# A nanobody against the PH domain of Daughter of sevenless

The surface covered by this nanobody centred on a helix of the PH domain of Drosophila melanogaster Daughter of sevenless. The helix offered charged and polar side chains, and it met neighbouring strands at a hydrophobic patch. All structures and binding outcomes here were predictions, with no experimental measurements behind them.

Target sequence: RTFYEGWLIKSPPTKRIWRARWRRRYFTLKQGEIPEQFCLEYYTDHNCRKLKGVIDLDQCEQVDCGLRLENRKQKFQYMFDIKTPKRTYYLAAETEADMRDWVNCICQVCH

Starting nanobody: EVQLVESGGGLVQPGGSLRLSCAASGFKFHLYAMSWVRQAPGKGLEWVATISPFLGKTYYVDSVKGRFTISRDNAKKSLYLQMNSLRAEDTAVYYCARVIPLSPGSIYGGYFDHRGQGTLVTVSS

Co-folded model of the target and the binder:
Amino acid sequence: RTFYEGWLIKSPPTKRIWRARWRRRYFTLKQGEIPEQFCLEYYTDHNCRKLKGVIDLDQCEQVDCGLRLENRKQKFQYMFDIKTPKRTYYLAAETEADMRDWVNCICQVCH
Amino acid sequence: EVQLVESGGGLVQPGGSLRLSCAASGFKFHLYAMSWVRQAPGKGLEWVATISPFLGKTYYVDSVKGRFTISRDNAKKSLYLQMNSLRAEDTAVYYCARVIPLSPGSIYGGYFDHRGQGTLVTVSS
């Protein structure tokens, strides 16, 4: 039911993402209620007790990696984004390999 | 160090069967779509089949539909191709390949970033 999971650093919900605190969230890649529909759920910890949000990957339009945010000192080396009509999520992985695995997984399940 | 090692090729008569295997190492195999591609003597690469990572959906080039079956065993990090009703035009070197999507939803339109050395299948009377 959970196909992949792990910790990522996620941008805040504000439009001023570089001024606000980024939060560590536990992400799970899951099948949605309809076959072939996928989502990312994110929680405050690995026990998945408090759901903080859901990214509907059917709405995903673009995934980019290797981001640089506005020519400033970056706190995170291995960043990628998920663009949907409602919001762009900026995510950071601990390693380059983790970033590439997440980007591949997400791209393979998007429409 | 991504490694893909194909095996199971050989000489077979038309109408026969072969089962190809691919042993994968050096990456999280279960997260990736995997493909078989082939190259006939003097020809370019031809995509044969793909299997998705999570739901195991399968896709085939029209010329092999109903004859070939792609499968995977994530616990063994292995990819398979069962080839039945073989024809002379199936003669080729067969490669196992890892699929990298170019964009969201491009599982069939991605590219192959790694492949093995291949295994030769010869279908001859």

Residues were numbered sequentially along each chain, without an antibody numbering scheme. In the starting binder, the first lead, CDR1 lay against the helix, with its Lys28 paired to target Asp98 and Asp101. CDR2 placed Phe54 on the hydrophobic patch, and CDR3 reached target Cys107 and Cys110 around the helix's end.

## 1. Mutant A33I

Modeling suggested that, upon A33I, the binder gained affinity for the target. In CDR1, Ala33 had made a backbone hydrogen bond to target Gln108, whereas isoleucine rested against that residue. Binder Phe54 also gained contact with Gln108, and binder Leu31 formed backbone hydrogen bonds to target Asn104 and Gln108, although binder Tyr32 lost its bond to Asn104. The larger side chain probably seated the loop better. This mutant became the current lead.

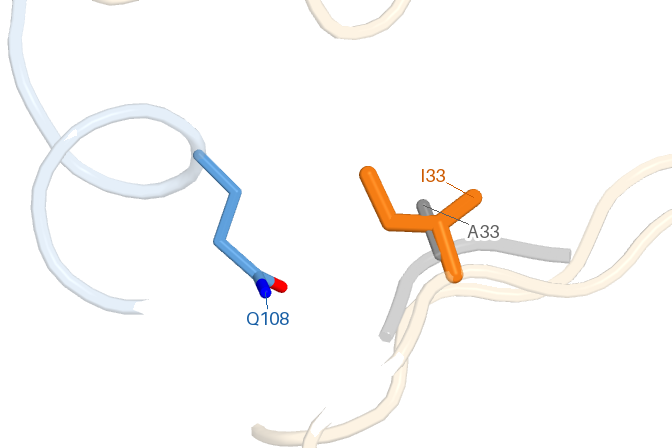
A33I beside target Gln108, with the old side chain in gray, the new one in orange and the target in blue. Dashes in these pictures mark polar contacts in a single prediction; the discussion ignores those that don't recur across predictions.

## 2. Mutant P101A, S106E

For the P101A, S106E variant, the predicted verdict was an equivalent binder. In CDR3, Ala101 kept proline's contacts with target Cys107 and Gln108 and added a backbone hydrogen bond to Asn104, with no evident net benefit. Binder Ser106 had only grazed Cys107, and glutamate found no lasting partner. Neither edit was kept.

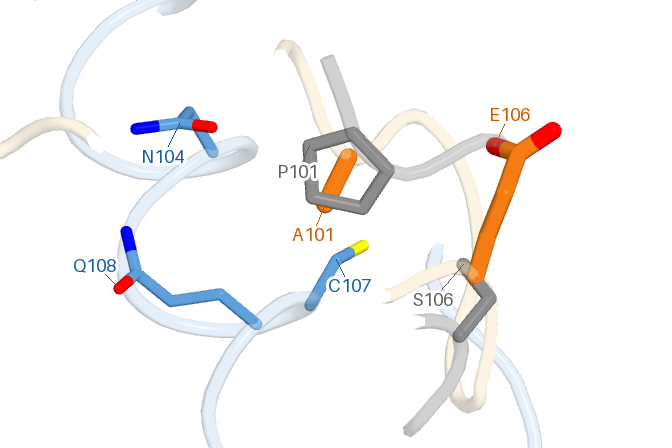
P101A and S106E with target Asn104, Cys107 and Gln108.

## 3. Mutant Y32R, K57N, S106M

Modelled against the target, variant Y32R, K57N, S106M showed a large loss in affinity. Binder Tyr32 had hydrogen-bonded to target Asp101 and leaned on Asn104, but arginine hardly reached the helix. Binder Asn57 replaced a salt bridge to target Glu36 with a hydrogen bond, and Met106 made no stable contact. Binder Lys28, Leu31 and Pro101 also lost interactions. Removing the tyrosine may have unsettled CDR1, though that edit was not isolated. The current lead stood.

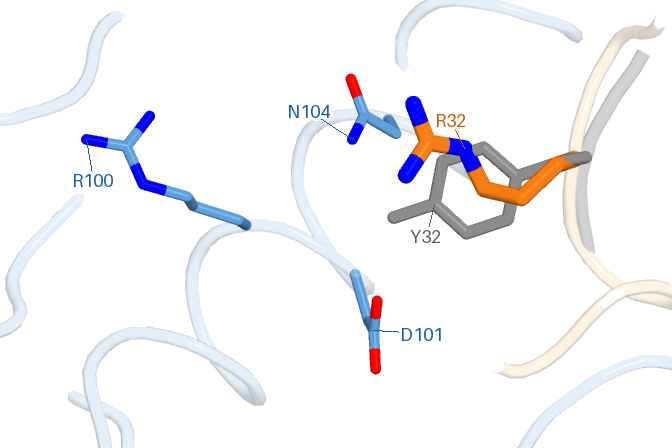
Y32R with target Arg100, Asp101 and Asn104.

## 4. Mutant F54W, L55K

F54W with L55K seemed to diminish predicted affinity sharply. Binder Phe54 had nestled among target Phe3, Leu29, Phe38, Cys105, Gln108 and Val109, while binder Leu55 covered target Glu36 and Phe38. The mutant could not be placed reliably, so its contacts were unknown. Extra bulk, a charge beside the hydrophobic patch, or both could have been responsible. Both edits were dropped.

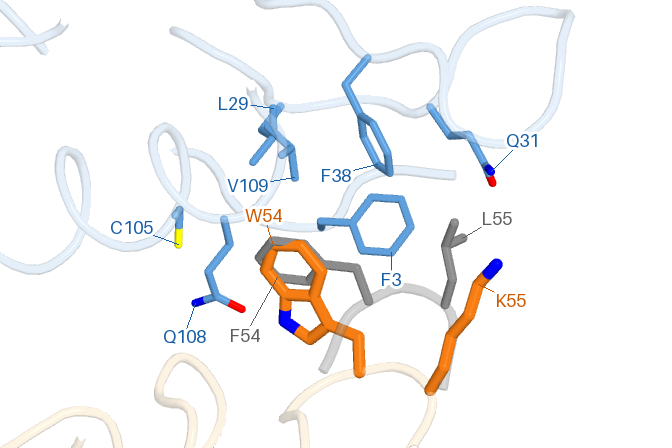
F54W and L55K among target residues including Phe3, Leu29, Phe38 and Val109.

## 5. Mutant F54L, S106D

Modeling indicated that, with F54L and S106D, the binder lost much of its affinity. No dependable binding arrangement emerged. Because an acidic residue at binder position 106 had been tolerated in mutant 2, suspicion fell on Leu54, which probably could not fill the patch as the aromatic ring had. The current lead was unchanged.

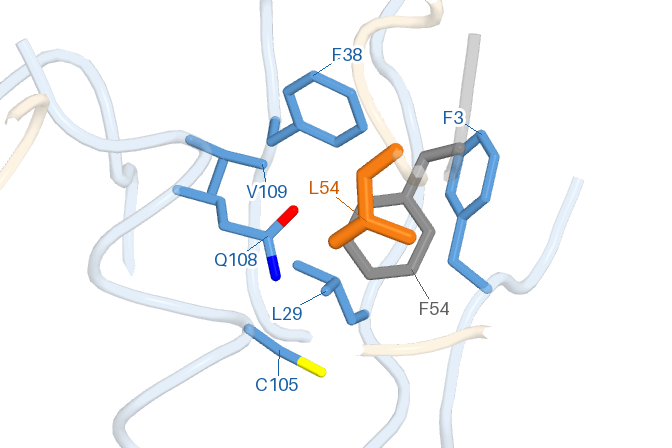
F54L with target Phe3, Leu29, Phe38, Cys105, Gln108 and Val109.

## 6. Mutant L31F, K57R

The computed verdict on L31F with K57R was a severely impaired binder. Binder Leu31 had fitted against target Tyr4, Asp101 and Cys105, but the mutant's position on the target was uncertain. Arginine preserved the charge that had paired with target Glu36, making crowding by Phe31 the likelier explanation. Neither edit went forward.

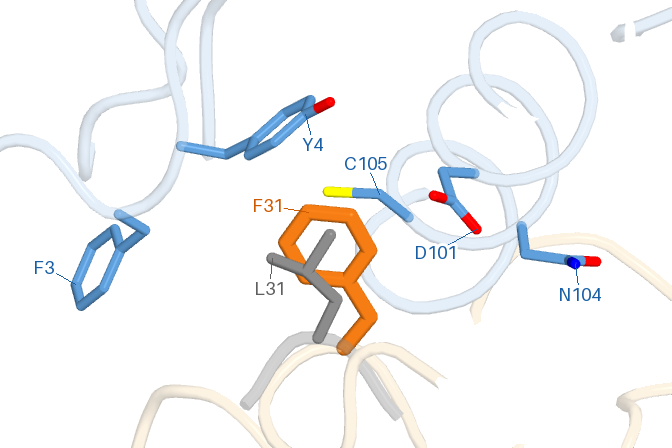
L31F with target Phe3, Tyr4, Asp101, Asn104 and Cys105.

## 7. Mutant K57L

Variant K57L, modelled against the target, showed essentially no change in affinity. In CDR2, Lys57 had lain along target Glu36 and formed a salt bridge, while leucine only brushed it. The ion pair apparently contributed little, as often happens when water competes for both charges. The current lead kept its lysine.

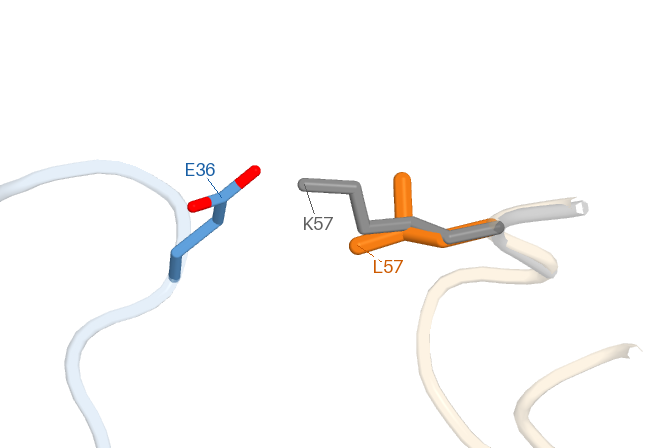
K57L beside target Glu36.

## 8. Mutant S103K, S106K

S103K with S106K appeared to leave predicted affinity intact. Both CDR3 serines had been at the fringe of target Cys107. Lys103 remained there and Lys106 held no steady contact, suggesting that these positions had room for long side chains but offered them no partner. The edits were not retained.

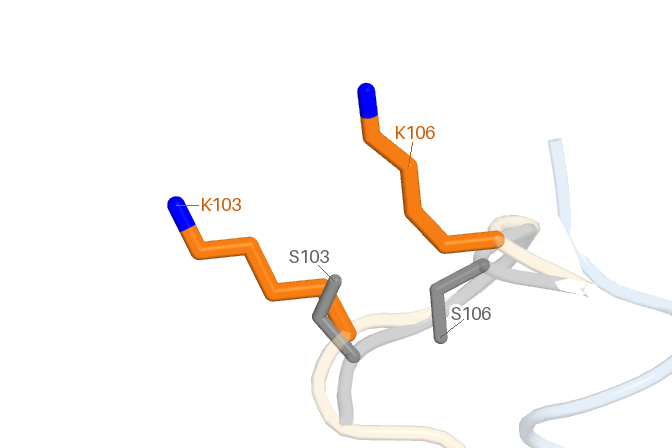
S103K and S106K, with no target residue near enough to be drawn.

## 9. Mutant L55D, V99A, P101A

Modeling suggested that, upon L55D, V99A and P101A, the binder lost affinity. Asp55 gave up leucine's contacts with target Glu36 and Phe38, and binder Phe54 also lost Phe38, while binder Lys28 and Lys57 shed interactions. Ala99, like valine, scarcely met target Asn104, and Ala101 behaved as in mutant 2. The likeliest cause was therefore a carboxylate placed beside an acidic and an aromatic residue. The mutant was set aside.

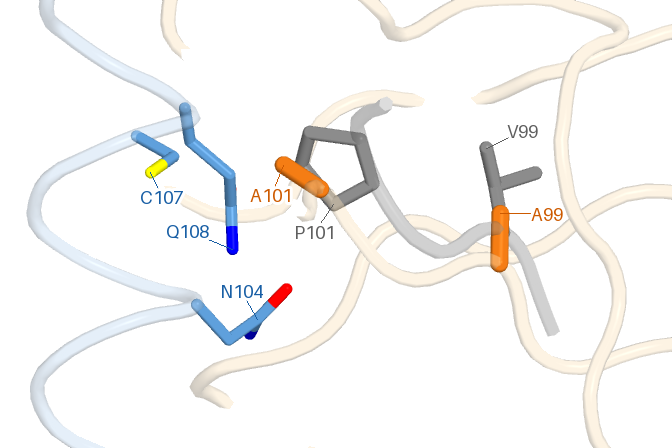
P101A and V99A with target Asn104, Cys107 and Gln108.

## 10. Mutant L31Y, P104M

For L31Y with P104M, the prediction was a greatly weakened binder. The edits replaced Leu31 against the helix and Pro104, which had sat against target Gln62, Val63, Cys107 and Cys110. Without a trustworthy model of the complex, an oversized ring in CDR1 and lost rigidity in CDR3 both remained plausible causes. The current lead stayed.

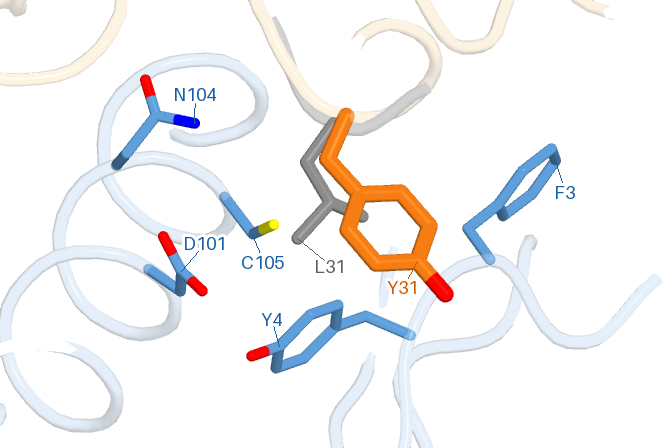
L31Y with target Phe3, Tyr4, Asp101, Asn104 and Cys105.

## 11. Mutant I33P, K57Y, V99G

Variant I33P, K57Y, V99G showed a steep fall in computed affinity. Pro33 retained little of isoleucine's contact with target Gln108, Tyr57 lay against target Glu36, and Gly99 had no stable contact. Binder Tyr32 and Pro101 gained interactions with target Asn104, but binder Leu31 lost its bond there, and binder Pro104 left target Cys107. This partly reversed the changes in mutant 1, implicating Pro33, although glycine might also have loosened CDR3. The mutant was discarded.

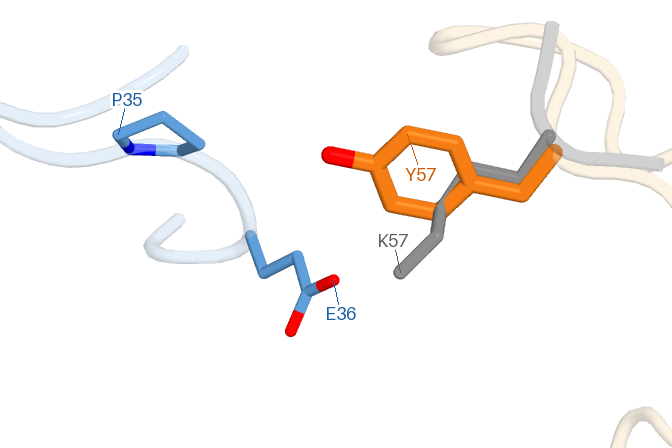
K57Y with target Pro35 and Glu36.

## 12. Mutant K57E, V99I, S103R

Together, K57E, V99I and S103R seemed to preserve predicted affinity. Binder Glu57 put a negative charge near target Glu36 in place of the salt bridge, again suggesting that this pairing mattered little. Binder Ile99 and Arg103 stayed marginal to target Asn104 and Cys107, respectively. The current lead was retained.

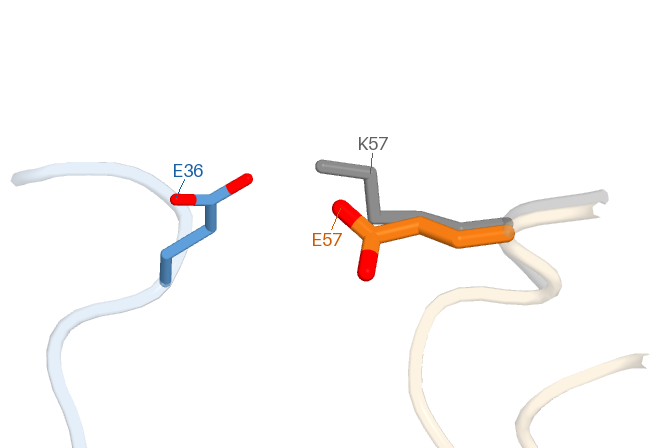
K57E beside target Glu36.

## 13. Mutant I100E, P101V

According to the modeling, I100E with P101V raised affinity for the target. Binder Ile100 had lacked a steady partner, whereas glutamate formed a salt bridge with target Arg100. Val101 kept the contacts with target Cys107 and Gln108 and added a backbone hydrogen bond to Asn104, while binder Gly105 lost its backbone bonds to target Cys107 and Cys110. Alanine at 101 had made similar contacts without a gain, which pointed to the salt bridge, though valine's bulk might have helped. This mutant became the current lead.

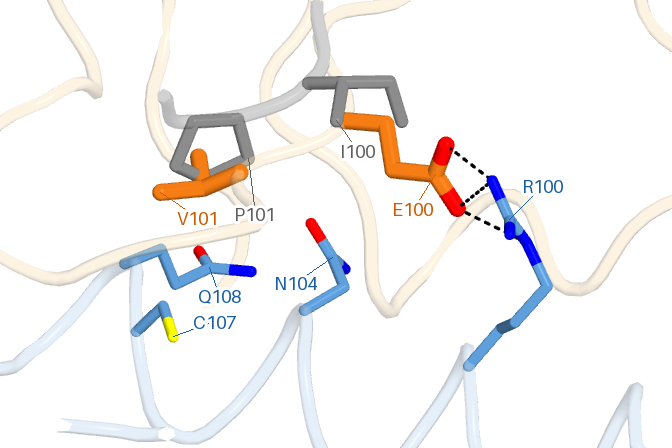
P101V and I100E with target Arg100, Asn104, Cys107 and Gln108.

## 14. Mutant K28H, F54L, L102D

The predicted verdict on K28H, F54L and L102D was a much poorer binder. Lys28 had formed salt bridges to target Asp98 and Asp101, which a mostly neutral histidine would struggle to replace. Leu54 again removed the aromatic ring, and Asp102 put a charge where leucine had skimmed target Val63, Arg100, Val103 and Cys107. The complex was too uncertain to apportion blame, and all three edits were dropped.

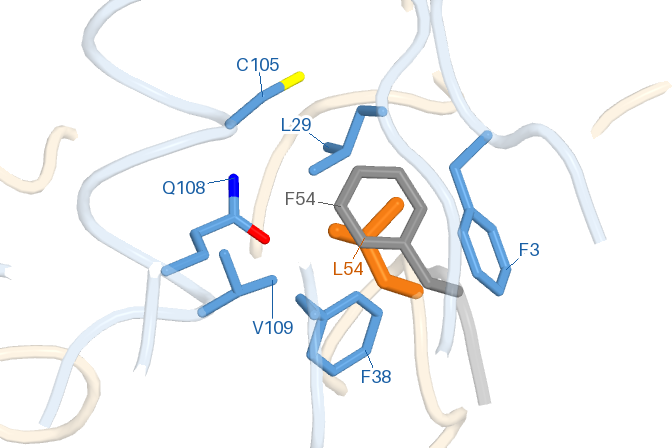
F54L with target Phe3, Leu29, Phe38, Cys105, Gln108 and Val109.

## 15. Mutant K57Y, G105R, G109H

Modelled against the target, variant K57Y, G105R, G109H showed a gain in affinity. Binder Gly105 had only skirted target Cys110 and His111. Arginine hydrogen-bonded to the backbone of target Cys60 and Glu61, lay against Glu61 and His111, and restored the backbone bond to Cys110. Binder Tyr57 contacted target Glu36 without a salt bridge, and His109, like glycine, had no lasting contact. Arg105 was thus the probable contributor, although it was never tested alone. This mutant became the current lead.

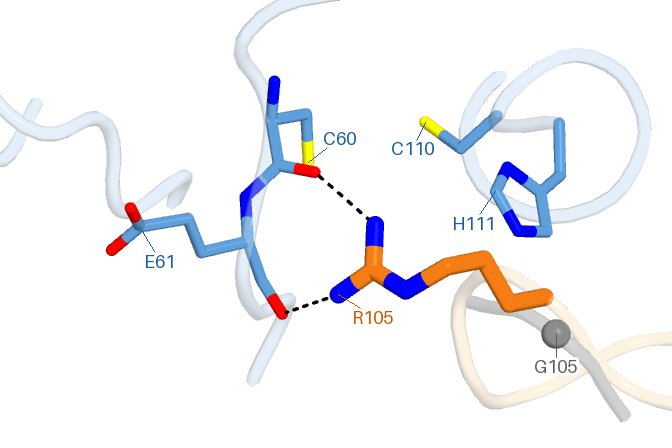
G105R with target Cys60, Glu61, Cys110 and His111.

## 16. Mutant E100R

E100R seemed to diminish predicted affinity greatly. The binder's new arginine still touched target Arg100, but like charges now stood where the salt bridge had been. This single edit supported the importance of charge here, without separating lost attraction from added repulsion. Glutamate was kept.

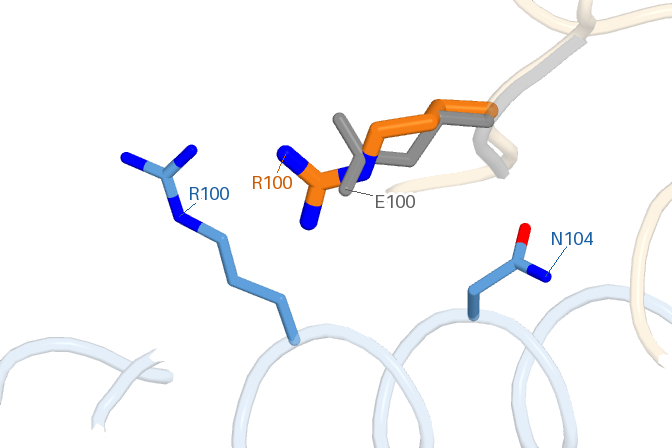
E100R with target Arg100 and Asn104.

## What the target wanted from a binder

The best design was mutant 15, which carried A33I, K57Y, I100E, P101V, G105R and G109H. Its interface was modelled with confidence, and it was predicted to bind far better than the starting nanobody.

Final sequence: EVQLVESGGGLVQPGGSLRLSCAASGFKFHLYIMSWVRQAPGKGLEWVATISPFLGYTYYVDSVKGRFTISRDNAKKSLYLQMNSLRAEDTAVYYCARVEVLSPRSIYHGYFDHRGQGTLVTVSS

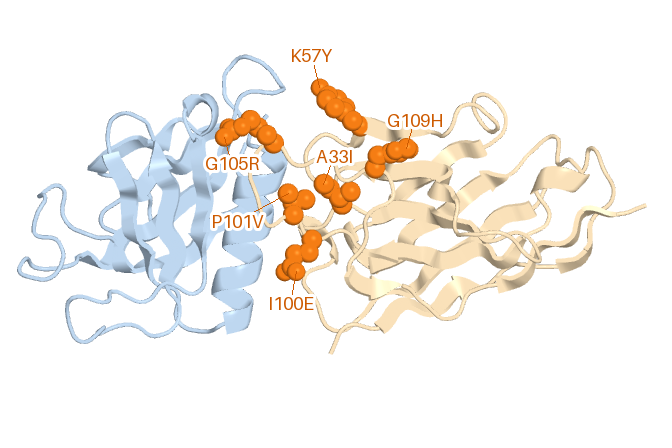
The final complex, with the target in pale blue, the binder in pale orange and side chains that differ from the start as orange spheres.

The predictions favored closely fitted hydrophobic side chains on the binder: Phe54 on the patch between helix and strands, Leu55 beside it, and Leu31 and Ile33 along the helix. In CDR3 they favored an acidic residue at 100 facing target Arg100, accompanied by Val101, and an arginine at 105 reaching the target's backbone. Binder Lys28, Tyr32 and Pro104 appeared worth preserving, although each was changed only alongside other edits. Binder positions 57, 103 and 106 tolerated varied chemistry.

The clearest thing to avoid was a positive charge at binder position 100. Evidence from combined edits also argued against aromatic rings at 31, proline at 33, a larger or smaller replacement for Phe54, and a charge of either sign at 55.